# Substitutions in a minibinder against DNA recombination-mediator protein A

A tyrosine on a helix of DNA recombination-mediator protein A offered a binder both an aromatic ring and a hydrogen-bonding hydroxyl. The site continued across hydrophobic side chains, a strand and a proline-containing loop, and a 91-residue minibinder faced it with two helices.

Target sequence: MTRDVAITGTRSTAHRDLTSYAELFANYLHLFADADAHFYVGGAKGIDSLSLLWLAGNTEARITIVVPGTVQQQPAEARQAITRSRSRITEVIELRAEQLRTPAFHARNRWMVDHSDMVIGFPLAGTHRTSGTWQTLDYAAQQVKPHLIVPV

Starting binder: MTEEQRVELFAKHAKIIASLLGLDDVVVQVRTEDGGSLLVVDIFPEDKSEDSSVFTDEFRSSLTSIVRQMVKSQNPGQSVRINFLPGSAYR

A model of the two together, with the target as the first chain:
Amino acid sequence: MTRDVAITGTRSTAHRDLTSYAELFANYLHLFADADAHFYVGGAKGIDSLSLLWLAGNTEARITIVVPGTVQQQPAEARQAITRSRSRITEVIELRAEQLRTPAFHARNRWMVDHSDMVIGFPLAGTHRTSGTWQTLDYAAQQVKPHLIVPV
Amino acid sequence: MTEEQRVELFAKHAKIIASLLGLDDVVVQVRTEDGGSLLVVDIFPEDKSEDSSVFTDEFRSSLTSIVRQMVKSQNPGQSVRINFLPGSAYR
């Protein structure tokens, strides 16, 4: 039986040192990251790319990348992270939406939550809860799934 | 959602997290005290003949860390007390 964990988070990560993110992932992802674990990662820049690199370098967990369209449509940072981690990625799911607009990103987020036992989210710290990361966390709550919120 | 529903949901989620951390056979009971300012989380082995030693130091630390983060993010300012108890204490 696999243990399925979805990761969501901000695309805005320049305000912290890379070491700070590595410590967060060690504190919150490592707990779930044994050989039976399966992480779903969104294939965007920021938290998606940083967590992919960390999981690939520090765990034996299975990793599935889920993108709303195709990998080639992702920003360069994300494509580079996927390429560098290719040997550790179990599968890449391309949902192939015709337009990369809000509905396609929300559908990708729902797909990830629907295939997971819990969600770990790293939203950008602030007073407004309007990002796609919060859409994912709110959907997990609506689906009555455990979710962890770790602001960055 | 009522406070009772939130407490029941919290217990359900903590049980799922315990399973994700490697221990499937636990009972979680959650209640509020001190007018709602304290959340009490009691963790028992499902087997009433087992004592609390089935919860390793690593499991206790990991589950405690996750439970504290859940409370911090969902209900800031609420205190939390987590107890790892023998199966015989579950009623």

All structures and outcomes here were predicted by models, and none was tested in an experiment. Each round altered the parent, the best design up to that point, and only a better variant replaced it. Substituted residues always belonged to the binder.

## Round 1: leucine 21 to isoleucine

Leu21, in the first helix, rested against the target's Leu31 and Phe32. Isoleucine made a poorer predicted binder. It reached the same partners, but binder Gln69 lost its packing on target Leu148. Branching nearer the backbone may have altered how the helices sat.

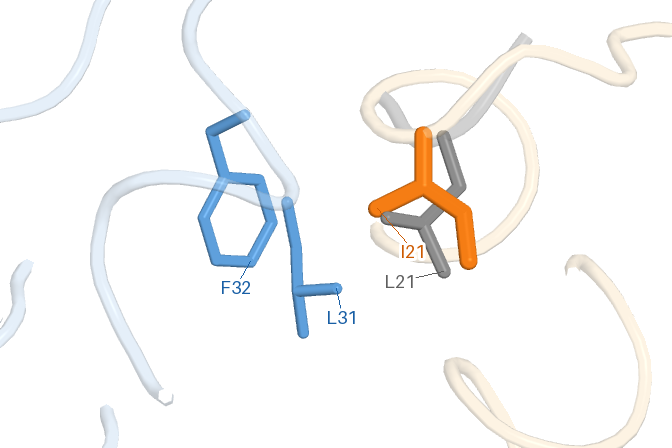
Leucine 21 to isoleucine, with the old side chain gray, the new one orange, and target Leu31 and Phe32 blue. Throughout, dashed lines are the polar contacts of just the one model drawn; some don't hold up in repeat predictions, and the text doesn't count them.

## Round 2: glutamine 69 to glutamate

Gln69, in the second helix, packed against target Tyr28 and Leu148 and hydrogen-bonded to Tyr28 and the Ile149 backbone. With glutamate, computed binding went down sharply. Only its Tyr28 contacts survived, and packing on target Leu31 and Phe32 thinned elsewhere. Glutamate lacks the amide's hydrogen-bond donor, which probably cost it the link to the strand.

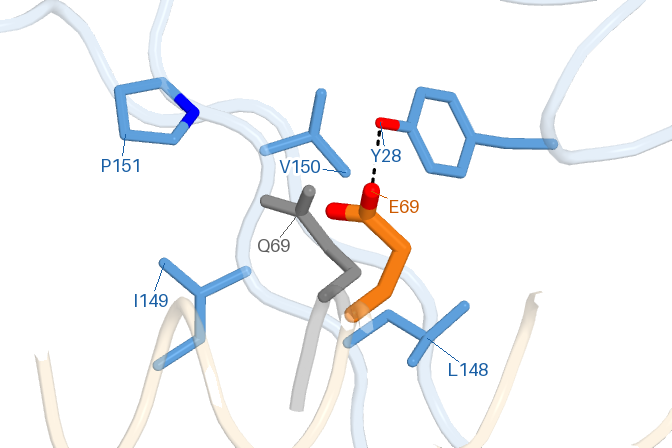
Glutamine 69 to glutamate, with target Tyr28, Leu148 and Ile149.

## Round 3: serine 73 to leucine

Ser73, a turn further along, touched target Ile149. Leucine was predicted to destabilize the complex severely. No reliable placement of the binder emerged, so crowding by the longer side chain was only a possible explanation.

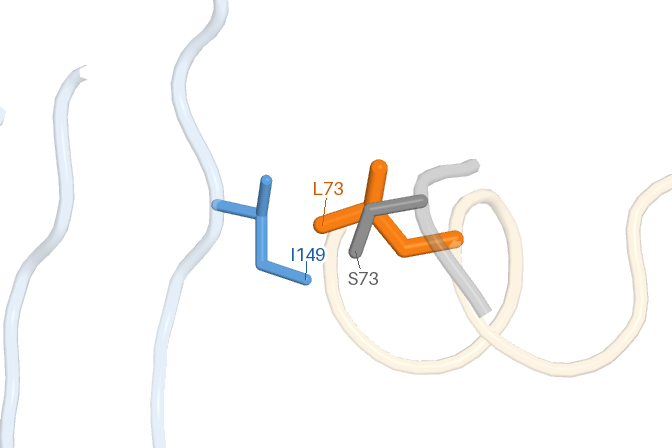
Serine 73 to leucine, beside target Ile149.

## Round 4: glutamine 74 to leucine

Neighbouring Gln74 only grazed target His147. The modelled interface deteriorated with leucine. Its contact with His147 was just as faint, leaving the decline unexplained.

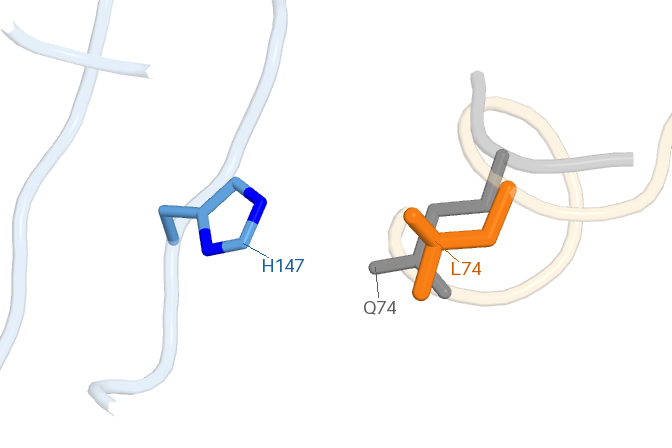
Glutamine 74 to leucine, near target His147.

## Round 5: histidine 13 to leucine

His13, in the first helix, lay along the target loop of Val144, Lys145 and Pro146 and hydrogen-bonded to the Val144 backbone. Computed binding went down with leucine. The binder shifted, Leu13 settled on target Phe32 and Leu148, and binder Leu20 left target Asp117 and Met118. The aliphatic side chain perhaps preferred the hydrophobic patch to the loop.

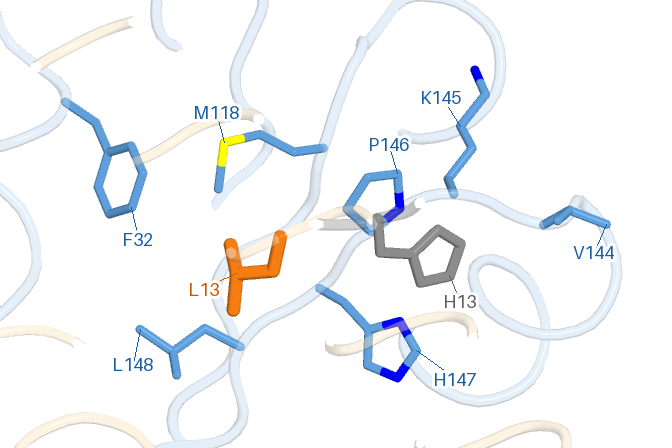
Histidine 13 to leucine, with target Phe32 and Val144 through Leu148.

## Round 6: serine 65 to lysine

Ser65, in the second helix, had no lasting contact with the target. Lysine was predicted to stabilize the complex, and this variant became the parent. Lys65 lay against target Tyr28, probably because its long hydrocarbon stem could reach a ring that serine could not.

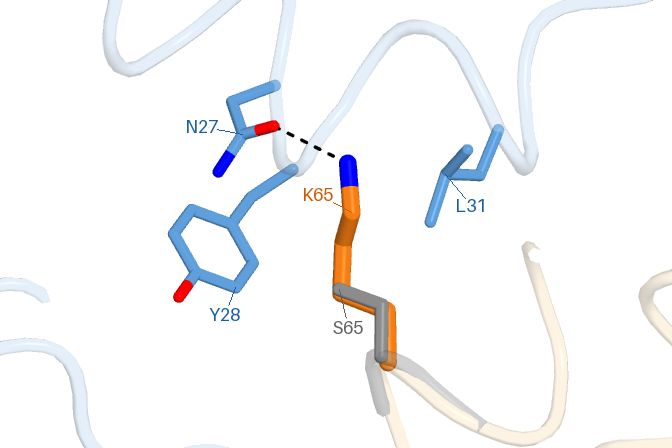
Serine 65 to lysine, with target Asn27, Tyr28 and Leu31.

## Round 7: leucine 9 to isoleucine

Leu9, early in the first helix, leaned on target Val144. With isoleucine the modelled interface improved, and the substitution was carried forward. The partner was unchanged, so the contacts gave no explanation, though a closer match in shape was plausible.

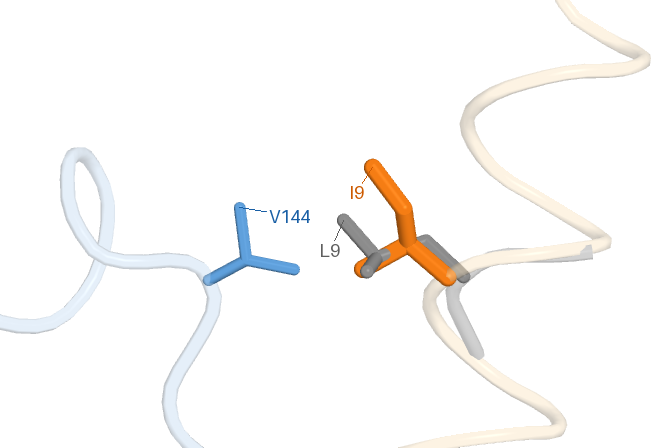
Leucine 9 to isoleucine, beside target Val144.

## Round 8: isoleucine 16 to methionine, leucine 21 to phenylalanine, glutamine 74 to phenylalanine

Ile16 touched target Pro146, Leu21 met target Leu31 and Phe32, and Gln74 brushed target His147. The variant was a far poorer predicted binder. It could not be positioned with confidence. Added bulk may have prevented seating, but no single substitution could be blamed.

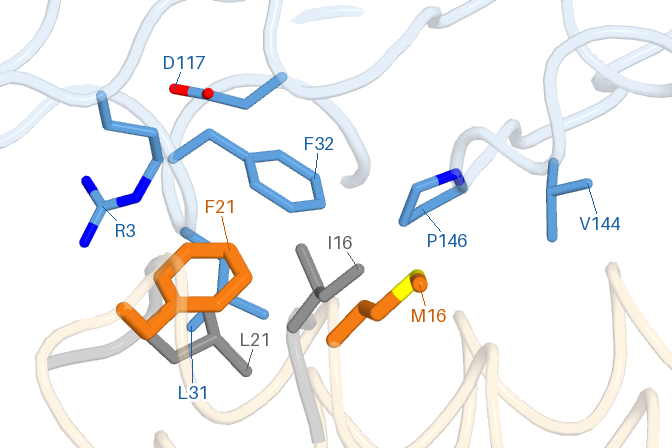
Leucine 21 to phenylalanine and isoleucine 16 to methionine, with target Leu31, Phe32 and Pro146.

## Round 9: leucine 21 to isoleucine, valine 67 to leucine, serine 73 to valine

Leu21 sat on target Leu31 and Phe32 and Ser73 on target Ile149, while Val67 had no regular target partner. Computed binding went up, and all three substitutions entered the parent.

Ile21 and Val73 kept those partners, Leu67 still had none, and binder Leu20 lost a backbone hydrogen bond to target Arg3. Valine plausibly suited hydrophobic Ile149 better than serine, but its share was not isolated. Ile21 had been unfavorable alone in round 1, so it was either outweighed or behaved differently here.

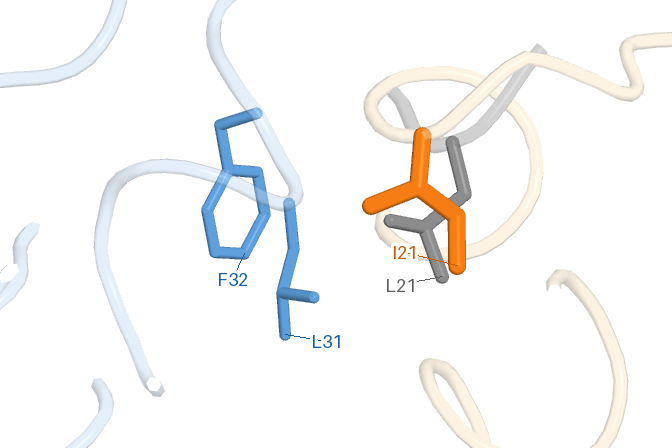
Leucine 21 to isoleucine, against target Leu31 and Phe32.

## Round 10: glutamine 74 to glutamate

Gln74 still skimmed target His147. Glutamate left computed binding about level, and the parent stayed. Glu74 was equally peripheral, which probably made its charge tolerable. Binder Ile17 lost contact with target Phe32 at no evident cost.

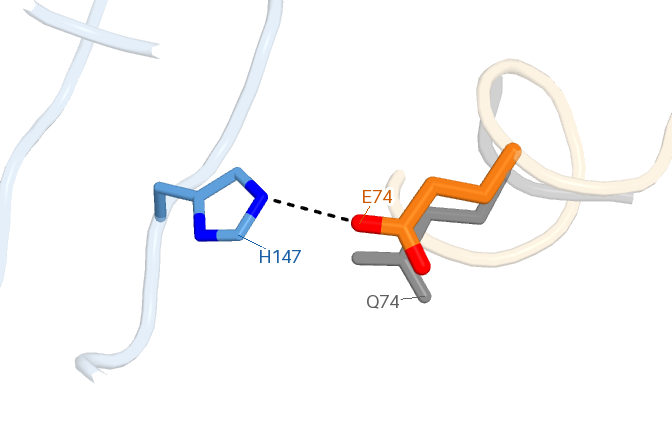
Glutamine 74 to glutamate, near target His147.

## Round 11: histidine 13 to tyrosine

His13 held the target's Val144 to Pro146 loop through packing and a hydrogen bond. Tyrosine gave a comparable predicted binder and was not retained. The hydrogen bond disappeared, but Tyr13 covered the loop and reached target His147, while binder Lys12 met target Val144. Together with round 5, this suggested that a ring against the loop mattered more than the bond.

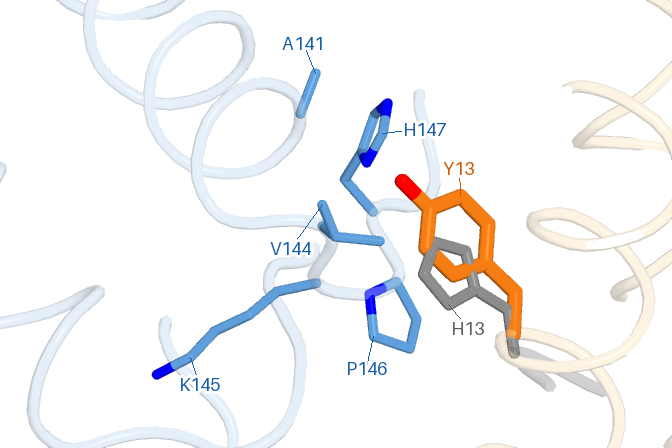
Histidine 13 to tyrosine, with target Val144 through His147.

## Round 12: aspartate 24 to leucine

Asp24, in a binder loop, formed a salt bridge with target Arg3. Leucine was predicted to destabilize the complex. Leu24 found no steady partner, and the backbone of binder Ser19 also released Arg3. New Arg3 contacts from binder Leu20 and Leu23 apparently could not replace the charge pair.

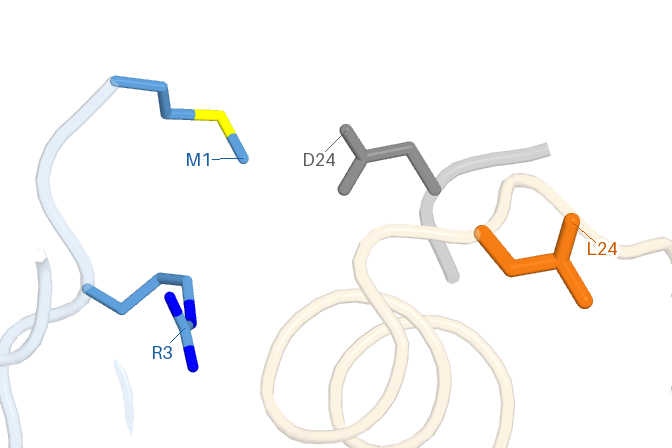
Aspartate 24 to leucine, with target Met1 and Arg3.

## Round 13: histidine 13 to valine, methionine 70 to serine, valine 73 to tryptophan

His13 lay on the target's Val144 loop, Met70 grazed target His147 and Leu148, and Val73 touched target Ile149. The modelled interface deteriorated greatly. In a shifted pose, Val13 kept only target Pro146, Ser70 brushed target Leu148, and Trp73 moved to target Val150 and Pro151. Binder Ile17 lost its target packing. Removing one ring and adding a bulky one elsewhere may have displaced the helices.

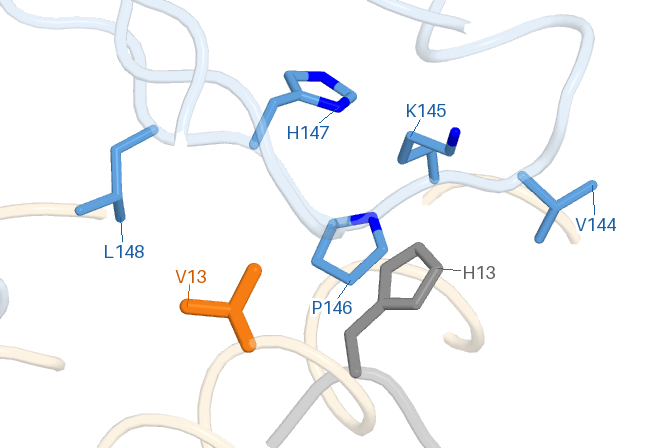
Histidine 13 to valine, with target Val144 through Leu148.

## Round 14: isoleucine 9 to alanine, isoleucine 21 to methionine, glutamine 74 to arginine

Ile9 met target Val144, Ile21 met target Leu31 and Phe32, and Gln74 hardly reached target His147. Predicted stability was essentially unchanged, so the parent remained.

Ala9 scarcely touched Val144, and Met21 kept only Phe32. Arg74 formed a salt bridge with target Asp138, hydrogen-bonded to target His147 and the Leu137 backbone, and packed against target Ile149, although it approached the target's like-charged Arg129. Gains and losses may have cancelled.

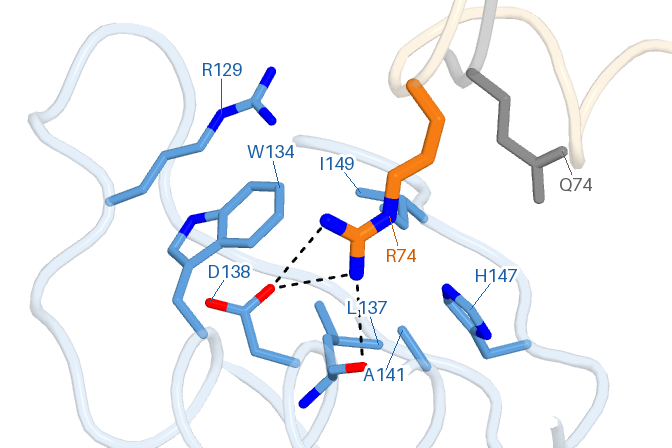
Glutamine 74 to arginine, with target Arg129, Leu137, Asp138, His147 and Ile149.

## Round 15: histidine 13 to glutamate, leucine 20 to isoleucine, glutamine 74 to asparagine

His13 covered the target's Val144 loop, Leu20 nestled among target Arg3, Phe32, Asp117 and Met118, and Gln74 skimmed target His147. Computed binding fell steeply. Glu13 retained only target Pro146, Ile20 lost Asp117 while gaining a backbone hydrogen bond to Arg3, and Asn74 grazed target Ile149. Binder Ile17 and Ile21 also shed contacts, suggesting that the combination loosened the first helix's seating.

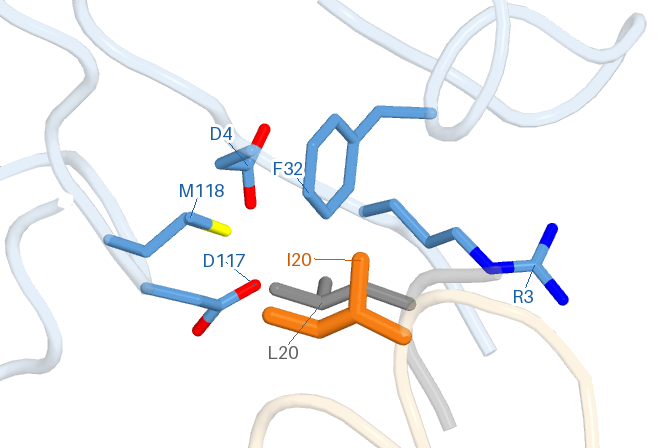
Leucine 20 to isoleucine, with target Arg3, Phe32, Asp117 and Met118.

## Round 16: isoleucine 17 to threonine, glutamine 69 to aspartate, valine 73 to serine

Ile17 packed against target Phe32, Met118 and Pro146, Gln69 linked target Tyr28 to the strand, and Val73 touched target Ile149. A much poorer predicted binder resulted. Thr17 hardly reached its partners, Asp69 kept only the Tyr28 hydrogen bond, and Ser73 still met Ile149. The lost strand link echoed round 2, although reduced hydrophobic packing could also have contributed.

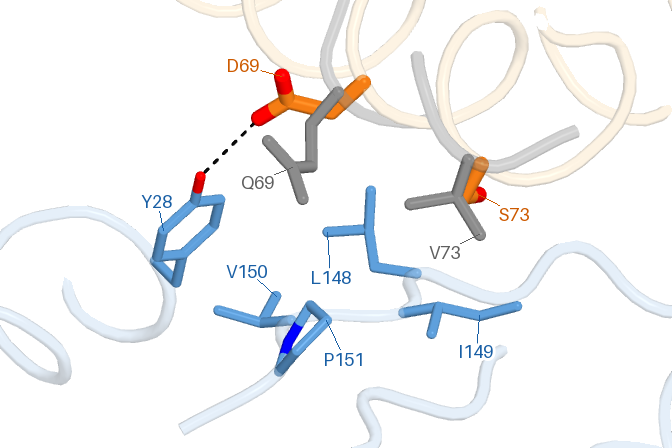
Glutamine 69 to aspartate and valine 73 to serine, with target Tyr28, Leu148 and Ile149.

## Round 17: isoleucine 16 to threonine, isoleucine 43 to valine, isoleucine 82 to valine

Ile16 rested on target Pro146, while Ile43 and Ile82, in binder strands, made no consistent target contact. The modelled interface held about steady, and the parent was kept. Thr16 still met Pro146, suggesting that a smaller branched side chain sufficed there.

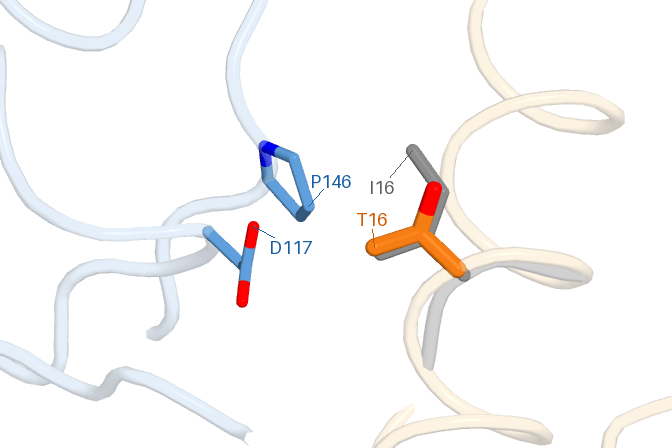
Isoleucine 16 to threonine, with target Asp117 and Pro146.

## The final design and what the target favored

The best design came from round 9 and differed from the start at Ile9, Ile21, Lys65, Leu67 and Val73. It was a far better predicted binder than the start, with a confidently modelled interface.

Final binder: MTEEQRVEIFAKHAKIIASLIGLDDVVVQVRTEDGGSLLVVDIFPEDKSEDSSVFTDEFRSSLTKILRQMVKVQNPGQSVRINFLPGSAYR

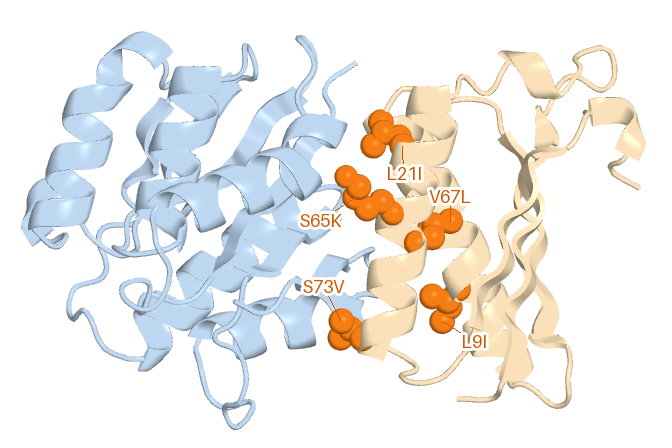
The final complex, with the target pale blue, the binder pale orange, and side chains differing from the start as orange spheres.

The predictions favored an aliphatic centre, with binder Ile17, Leu20, Ile21 and Ile66 covering the patch around target Phe32. Beside it they favored glutamine at binder position 69, joining target Tyr28 to the Ile149 backbone, and lysine at 65, long enough to reach Tyr28. The target's Val144 loop was best served by isoleucine at binder position 9 and histidine or tyrosine at 13, and target Arg3 by aspartate at 24. A compact residue such as valine suited binder position 73.

The predictions disfavored an acid at binder position 69, leucine at 13, 24 or 74, and bulk at 73. Position 74 tolerated glutamate and, in combination, arginine. Warnings against phenylalanine at 21 or threonine at 17 were more tentative, because each appeared only alongside other substitutions.